Client: This site on the enamine deaminase RidA mixes charged side chains with exposed backbone and small nonpolar patches. How does a nanobody make up for the water it displaces there?

Target sequence: MKKPIIPEEFKHYFDDWHFSPAIESDGTVYLSGVTAARKDKQISTNPEEQFHDAFYKLGVYLNAAGLTYDDILEMTTFHIDLKKHIDVFSKVKDEYVKKPFPAWSAIGVSEFIPLNALVEMRVVARR

Starting nanobody: QWQLVESGGGLVQAGGSLRLSCTASGFTFSESVMGWYRQTAGNEREWVAAIYSSGDTFYADSVKGRFTISRDNAKNTVYLQMNSLKPEDTAVYYCAASVPLPYPGRSPRRYWGQGTPVTVSS

In silico complex, binder last:
């Protein structure tokens, strides 16, 4: 049985875009892709600031399941201009994601739906 | 500030039952995801059960069908009913709670109780 996890701030994803911010099944939590996008709010064009905003949003999803960044097993991160931004992204990531580190793949992409998004993070976490 | 206090641990024979309680203070218990964890000497804490504010529950495979988590929001209390206990259930049991977000000056945190020891004799 799957349980939708829908933080109140992001209920519009479920209601309007027809996906769940996260799903729990059998103690494993699968997160939808997380960008810095928030309803009716412009994504920062400063990469470091945007990456902090994306990790904050990731934290909101995790907290709605009673989890923290320490519960992440696997991350896939998708990046606009990956090689340009990866050093700043990695620096920001180190502030949230600590030992033991999750599995991680970082992949360059051409675009995201949200305007100005530079990163989208796909996370699997477990209790 | 959150405070979690566990009680109900003790010594029990294999096949027996215990009911653990955890009382929370200092905040919005009814909006929190509550959980139970356990720890044996020399090992990391392992997750046992979780209960959402909605009442939805999840269990580790090792305890499914034997343990039941429940909550009483009027008493700010979460319970763990442990049935059909086995010697491998011997551990210190910890209650856990998550702080609701947004909490921008603080990382999401899991708060812990002091633990209540459970011993299951063969």
């Amino acid at each position: 049985m799957k349980k939708p996890i829908i933080p109140e701030e992001f209920k519009h994803y479920f209601d309007d875009w027809h996906f769940s911010p996260a799903i729990e099944s059998d103690g494993t939590v699968y997160l939808s892709g997380v960008t810095a996008a928030r309803k009716d709010k412009q994504i920062s064009t400063n990469p470091e600031e945007q990456f902090h905003d994306a990790f904050y949003k990731l934290g909101v999803y995790l907290n709605a399941a009673g989890l923290t960044y320490d519960d992440i097993l696997e991350m896939t991160t998708f990046h606009i201009d990956l090689k340009k931004h990866i050093d700043v992204f990695s620096k920001v990531k180190d502030e949230y994601v600590k030992k033991p580190f999750p599995a991680w793949s970082a992949i360059g992409v051409s675009e995201f739906i949200p305007l100005n998004a530079l990163v989208e993070m796909r996370v699997v976490a477990r209790r | 500030q959150w405070q979690l206090v566990e009680s109900g641990g003790g010594l029990v024979q294999a096949g027996g039952s215990l009911r653990l309680s955890c009382t929370a203070s200092g905040f919005t218990f009814s909006e929190s995801v509550m959980g139970w964890y356990r720890q044996t000497a020399g090992n990391e804490r392992e997750w046992v059960a979780a209960i959402y504010s909605s009442g939805d529950t999840f269990y580790a495979d090792s305890v499914k069908g034997r343990f039941t988590i429940s909550r009483d929001n009027a008493k700010n209390t979460v319970y763990l009913q442990m049935n059909s206990l086995k010697p491998e259930d011997t551990a210190v049991y910890y209650c856990a709670a998550s702080v609701p977000l947004p909490y921008p000056g603080r990382s999401p945190r899991r708060y812990w109780g002091q633990g209540t020891p459970v011993t299951v004799s063969s």

Consultant: We can compare variants with the template, meaning the best design so far. All structures and binding effects here are computed predictions, not experimental findings. Numbering is sequential along each chain, with no antibody scheme.

Client: Binder Tyr52 in CDR2 lies against target Lys3, Ile5, Glu24 and Ala65 and hydrogen-bonds to Glu24 and Arg127. Binder Tyr103 in CDR3 has no steady contact. Does Y52K/Y103W make the nanobody stickier?

Consultant: No, it is predicted to be far less sticky. No reliable binding pose emerges. Losing the well-connected tyrosine is the likelier cause, though the two changes aren't separated.

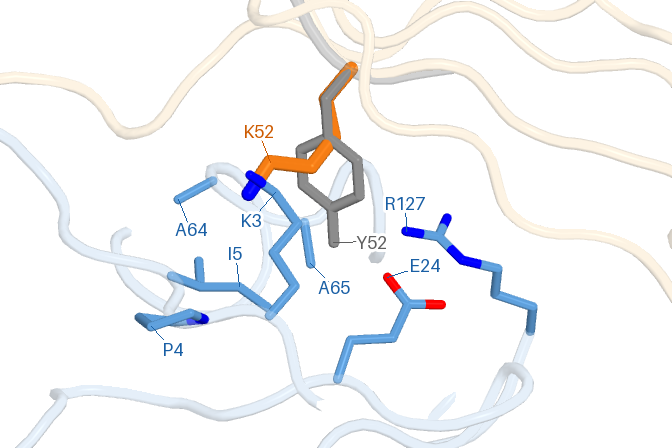
Y52K laid onto the template's pose near target Lys3, Glu24 and Arg127, with the old side chain gray, the new one orange and target residues blue. These views use one predicted model apiece and draw its polar contacts as dashes; the discussion ignores those that don't recur across predictions.

Client: Binder Phe58 in CDR2 rests on target Lys3 and Glu24, while binder Leu101 grazes target Asn63. Does F58R/L101P give RidA a stronger partner?

Consultant: No, a far weaker one is predicted, and its placement is uncertain. Arginine may be unwelcome near target Lys3 and Arg127, or proline may distort CDR3.

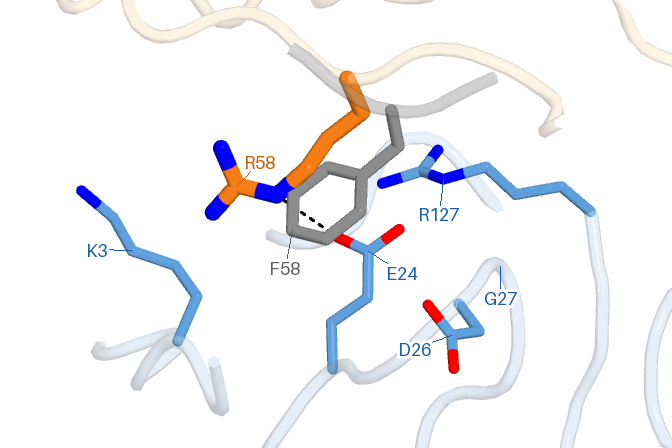
F58R beside target Lys3, Glu24, Asp26 and Arg127.

Client: Y52I alone replaces the ring that reaches target Glu24 and Arg127. Is binding up, down or flat?

Consultant: Sharply down in the prediction, with no dependable pose. Isoleucine is nonpolar but has neither ring nor hydroxyl, which suggests that greasiness alone cannot replace tyrosine's shape and hydrogen bonds.

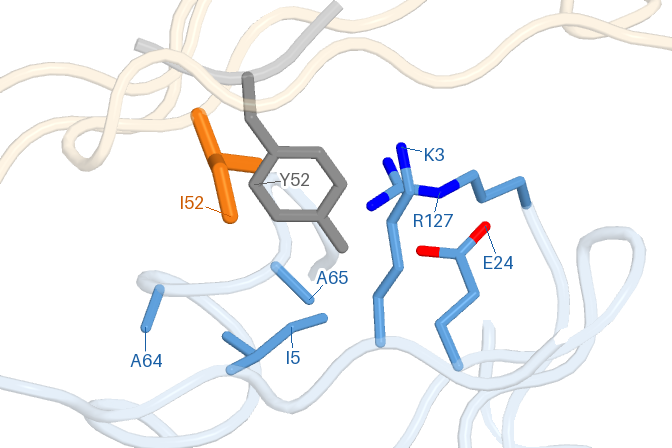
Y52I among target Lys3, Ile5, Glu24, Ala65 and Arg127.

Client: Binder Ser54 hydrogen-bonds to target Lys3, and binder Asp56 forms a salt bridge with it. Does S54Y/D56W enhance binding?

Consultant: No, modelled binding is greatly diminished. The new contacts can't be assigned, but two bulky aromatics probably crowd that lysine while removing its charge partner.

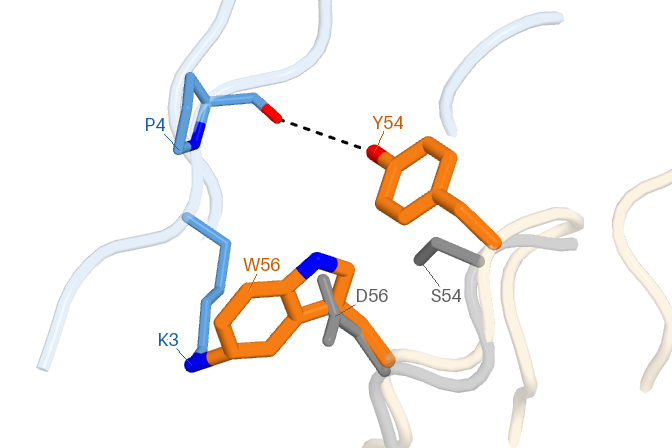
S54Y/D56W near target Lys3 and Pro4.

Client: Binder Ser98 touches target Gly66 and hydrogen-bonds to its backbone, while binder Pro102 has no lasting contact. Is S98T/P102K stickier?

Consultant: No, it is predicted to be about equally sticky, so the template stays. Threonine touches Gly66 without that bond, and lysine only brushes target Tyr56. Binder Arg110 now bonds to the Gly66 backbone and binder Leu101 meets Tyr56, perhaps compensating.

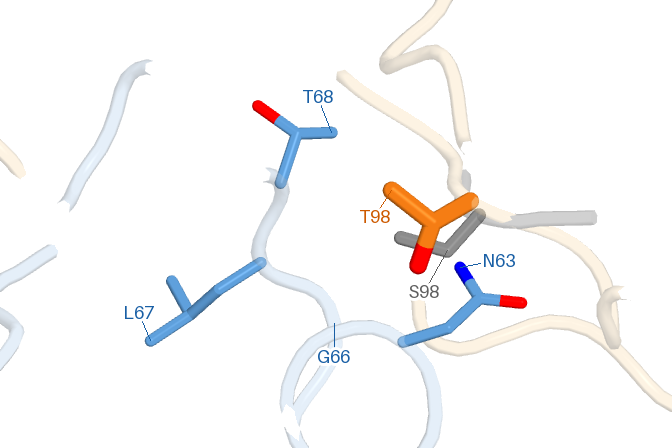
S98T beside target Asn63, Gly66 and Leu67.

Client: F58N/Y103F replaces the ring on target Lys3 and Glu24, along with the unengaged CDR3 tyrosine. Is this a stronger partner?

Consultant: No, a much weaker one is expected, without a trustworthy pose. I suspect the loss of nonpolar surface at binder position 58, although this pair cannot establish that.

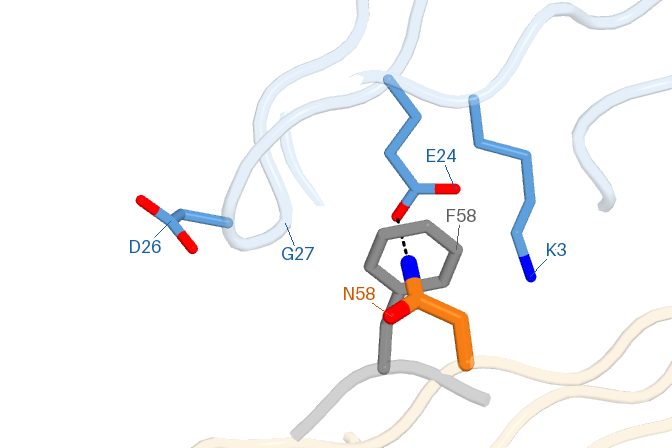
F58N near target Lys3, Glu24 and Asp26.

Client: Binder Pro100 in CDR3 hardly reaches target Asn63. Up, down or flat for P100L?

Consultant: Predicted binding is up, and this becomes the template. Leucine settles against target Val60 and Asn63, plausibly burying more of the helix surface. Binder Val99 loses its backbone bond to Asn63, but binder Ser98 gains one to the backbone of target Leu67, and binder Pro108 reaches target Thr68.

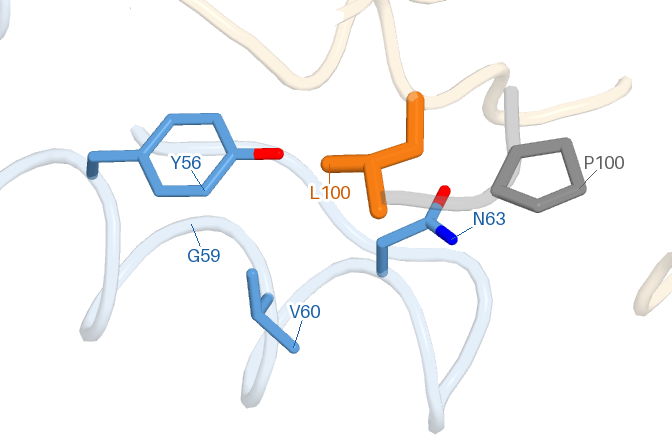
P100L near target Tyr56, Val60 and Asn63, with the old binder laid onto the new pose.

Client: In this template, binder Ser54 only skims target Lys3, and binder Phe58 still covers target Lys3 and Glu24. Is binding enhanced by S54D/F58V?

Consultant: Yes, greatly enhanced in the prediction, and both changes carry forward. Aspartate adds a second salt bridge to Lys3, while valine fits against target Glu24 and Asp26. Charge pairing and a more compact fit may both help, but their shares are unknown.

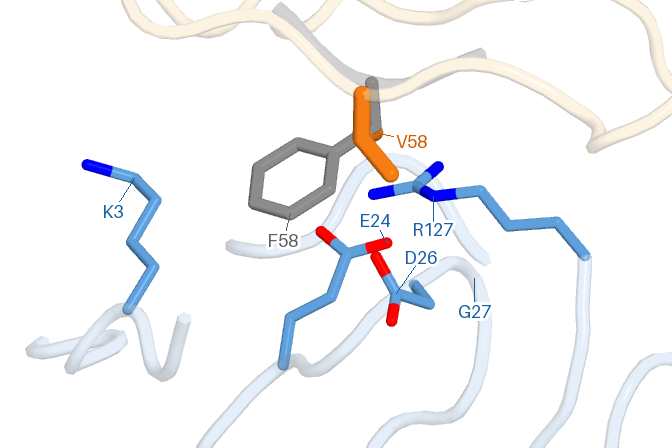
F58V beside target Lys3, Glu24 and Asp26.

Client: Binder Ser107 in CDR3 leans on target Tyr69. Does S107I make the nanobody stickier?

Consultant: No, computed stickiness is about the same, and serine stays. Isoleucine touches target Tyr56, Tyr69 and Tyr96, but binder Arg106 comes close to target Arg38. That repulsion might cancel the extra packing.

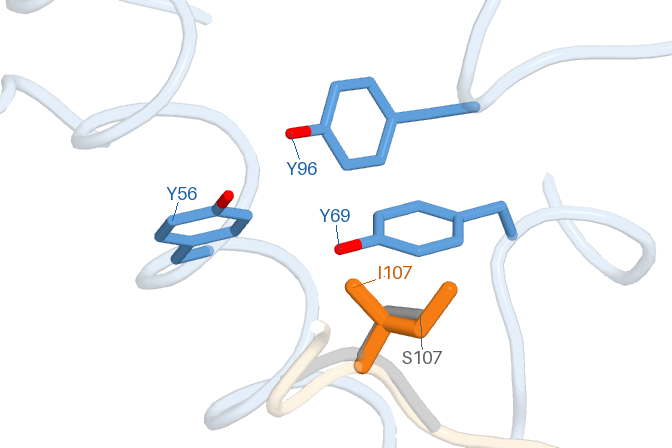
S107I among target Tyr56, Tyr69 and Tyr96.

Client: Y103G/S107G strips away that serine side chain on target Tyr69, plus the binder tyrosine with no steady contact. Does RidA get a stronger partner?

Consultant: Yes, a stronger one is predicted, and it becomes the template. The glycines scarcely touch the target, but their neighbours engage. Binder Leu100 reaches target Tyr56, binder Pro104 meets target His52, and the backbone of binder Gly105 hydrogen-bonds to target Tyr96. Glycine's flexibility probably lets CDR3 resettle, at the cost of binder Ser98's bond to target Leu67 and binder Arg106's contact with target Tyr56.

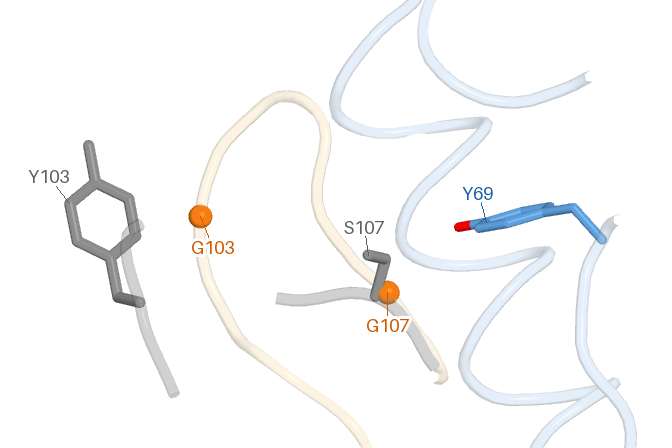
Y103G/S107G shown with target Tyr69.

Client: Binder Val58 sits on target Glu24 and Asp26, and binder Gly107 just grazes target Tyr69. Up, down or flat for V58I/G107S?

Consultant: Down, by prediction. Isoleucine contacts target Glu24 and Arg127, and serine rests on Tyr69 again. Binder Ser98 and Arg106 gain contacts, but those just acquired by binder Leu100, Pro104 and Gly105 vanish. This fits a role for glycine in shaping the loop, though the larger isoleucine may also cost something.

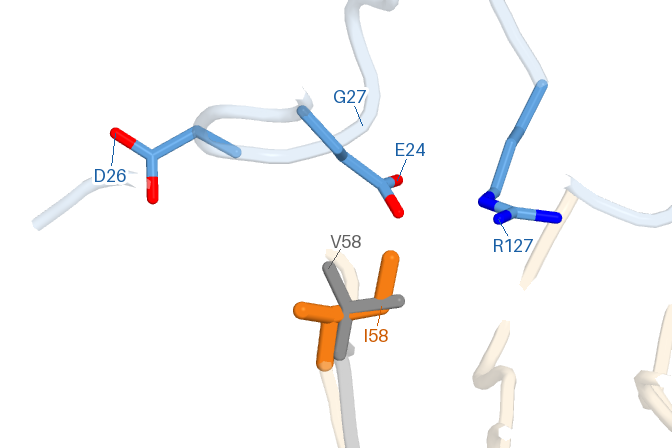
V58I beside target Glu24, Asp26 and Arg127.

Client: V58N alone replaces that valine on target Glu24 and Asp26. Is binding enhanced?

Consultant: No, predicted binding is greatly diminished. Asparagine hydrogen-bonds to Glu24, yet binder Tyr52 loses target Ala65 and binder Pro104 loses target His52. The new bond probably fails to repay the cost of taking an amide out of water and giving up valine's fit.

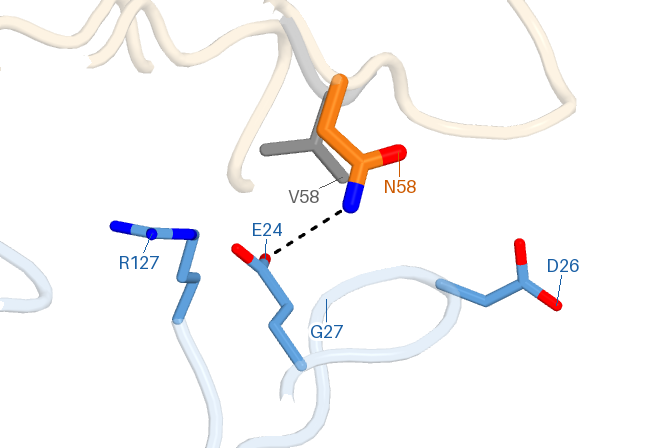
V58N near target Glu24, Asp26 and Gly27.

Client: S53P/V58T changes the same valine together with binder Ser53, which has no stable target contact. Is it stickier?

Consultant: No, it is modelled as about equally sticky, so the template holds. Proline also makes no steady contact, and threonine rests on target Glu24. Threonine shares valine's small branched shape, which may explain why it is tolerated where asparagine is not.

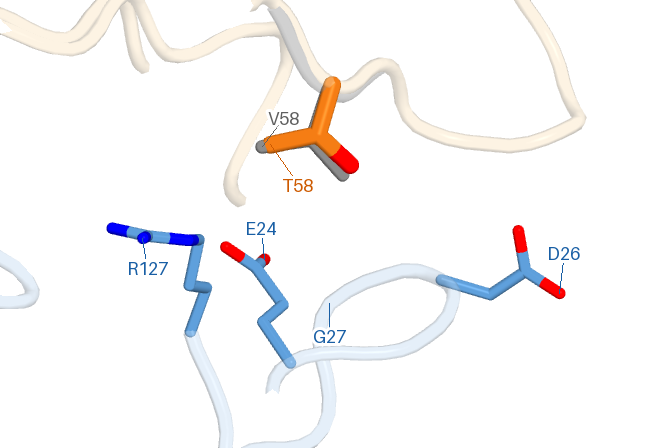
V58T beside target Glu24, Asp26 and Gly27.

Client: Binder Ala50 touches target Arg127. Binder Arg110 pairs with target Asp71, lies on Thr68 and hydrogen-bonds to the Gly66 backbone. Does A50P/R110K make a stronger partner?

Consultant: No, a weaker one is expected. Proline still touches Arg127, but lysine keeps only the salt bridge. Binder Tyr52, Val58 and Pro104 lose some packing. Binder Trp47 gains contact with target Asp26, but binder Asp61 also nears that like charge. Either losing arginine's broad bonding group or straining the backbone with proline could be responsible.

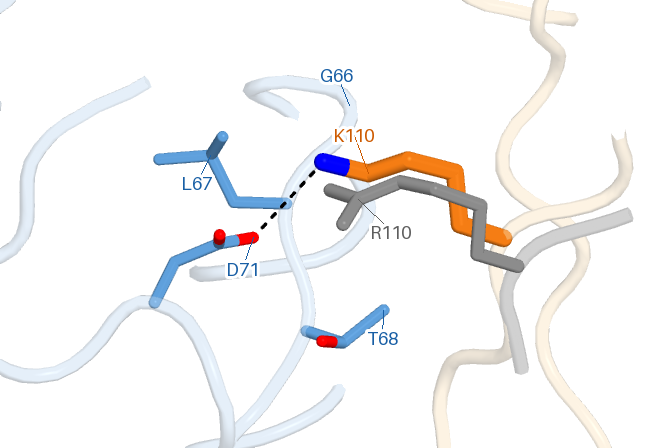
R110K near target Gly66, Thr68 and Asp71.

Client: Binder Pro108 nestles among target Gly59, Asn63, Leu67, Thr68 and Tyr69. Up, down or flat for P108E?

Consultant: Far down in predicted binding. Glutamate contacts target Gly59, Leu62, Asn63 and Thr68 and hydrogen-bonds to the backbones of Asn63 and Tyr69, so the contacts alone don't explain the drop. Burying a charge without a counter-charge is a plausible reason.

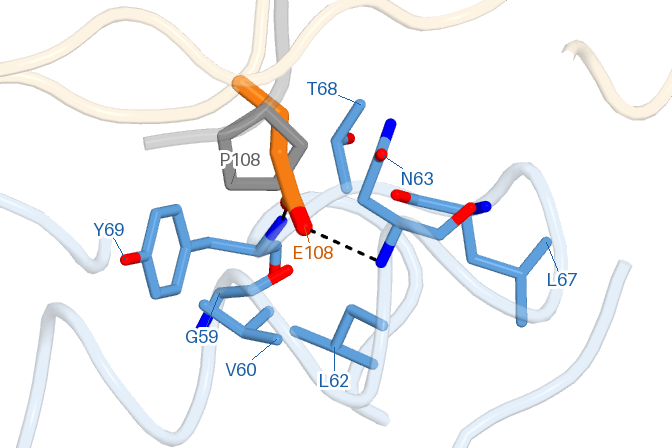
P108E among target Gly59, Leu62, Asn63, Thr68 and Tyr69.

Client: S98T/P108G changes that nestled proline and binder Ser98, which now hydrogen-bonds to target Asn63 and touches Gly66. Is binding enhanced?

Consultant: No, computed binding is essentially unaltered. Threonine keeps both contacts and adds target Leu67, glycine's backbone bonds to target Thr68, and binder Leu100 reaches target Gly59. These gains may offset the lost proline packing, and glycine brings no charge to bury.

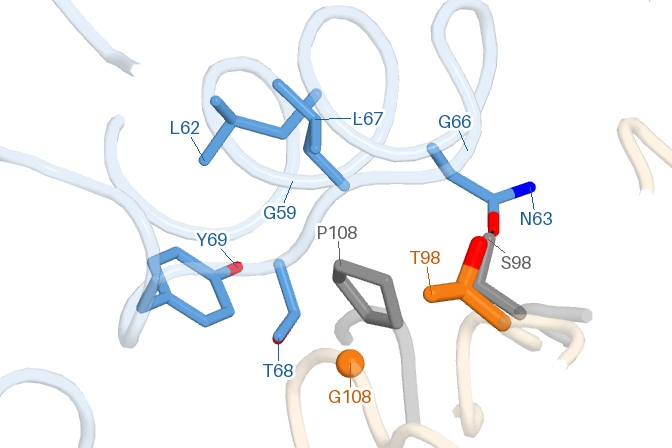
S98T/P108G near target Gly59, Asn63, Gly66, Leu67 and Thr68.

Client: Which design comes out best overall?

Consultant: The template carrying S54D/F58V/P100L/Y103G/S107G. It is predicted to bind far better than the start, and its interface is modelled with confidence.

Final sequence: QWQLVESGGGLVQAGGSLRLSCTASGFTFSESVMGWYRQTAGNEREWVAAIYSDGDTVYADSVKGRFTISRDNAKNTVYLQMNSLKPEDTAVYYCAASVLLPGPGRGPRRYWGQGTPVTVSS

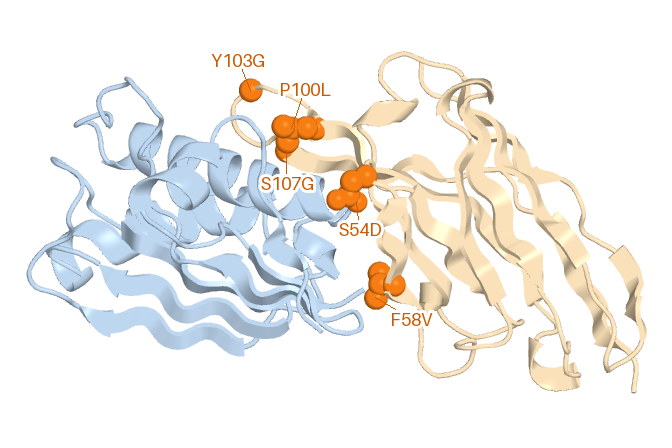
The whole final complex, with the target pale blue, the binder pale orange and side chains that differ from the start as orange spheres.

Client: So what does this target want from a binder?

Consultant: In CDR2, the predictions favor tyrosine at 52, for its packing and its bonds to target Glu24 and Arg127, and aspartates at 54 and 56 around target Lys3. Binder position 58 suits a small branched residue, valine or possibly threonine. Around these, binder Val33 covers target Ala65 and Gly66, binder Trp47 and Ala50 meet target Arg127, and binder Lys64 pairs with target Asp26, though none of these is varied alone.

In CDR3, they favor leucine at 100 against the target helix and the glycine pair at 103 and 107, which appears to help the loop fit. Binder position 108 suits proline and seems to tolerate glycine, while arginine at 110 reaches both target Asp71 and the nearby backbone.

They argue against replacing binder Tyr52, placing bulky aromatics at both 54 and 56, and using asparagine at 58 or glutamate at 108. Those last two each add hydrogen bonds and still lose heavily in predicted binding, so weigh any new bond against the likely cost of burying the group that makes it.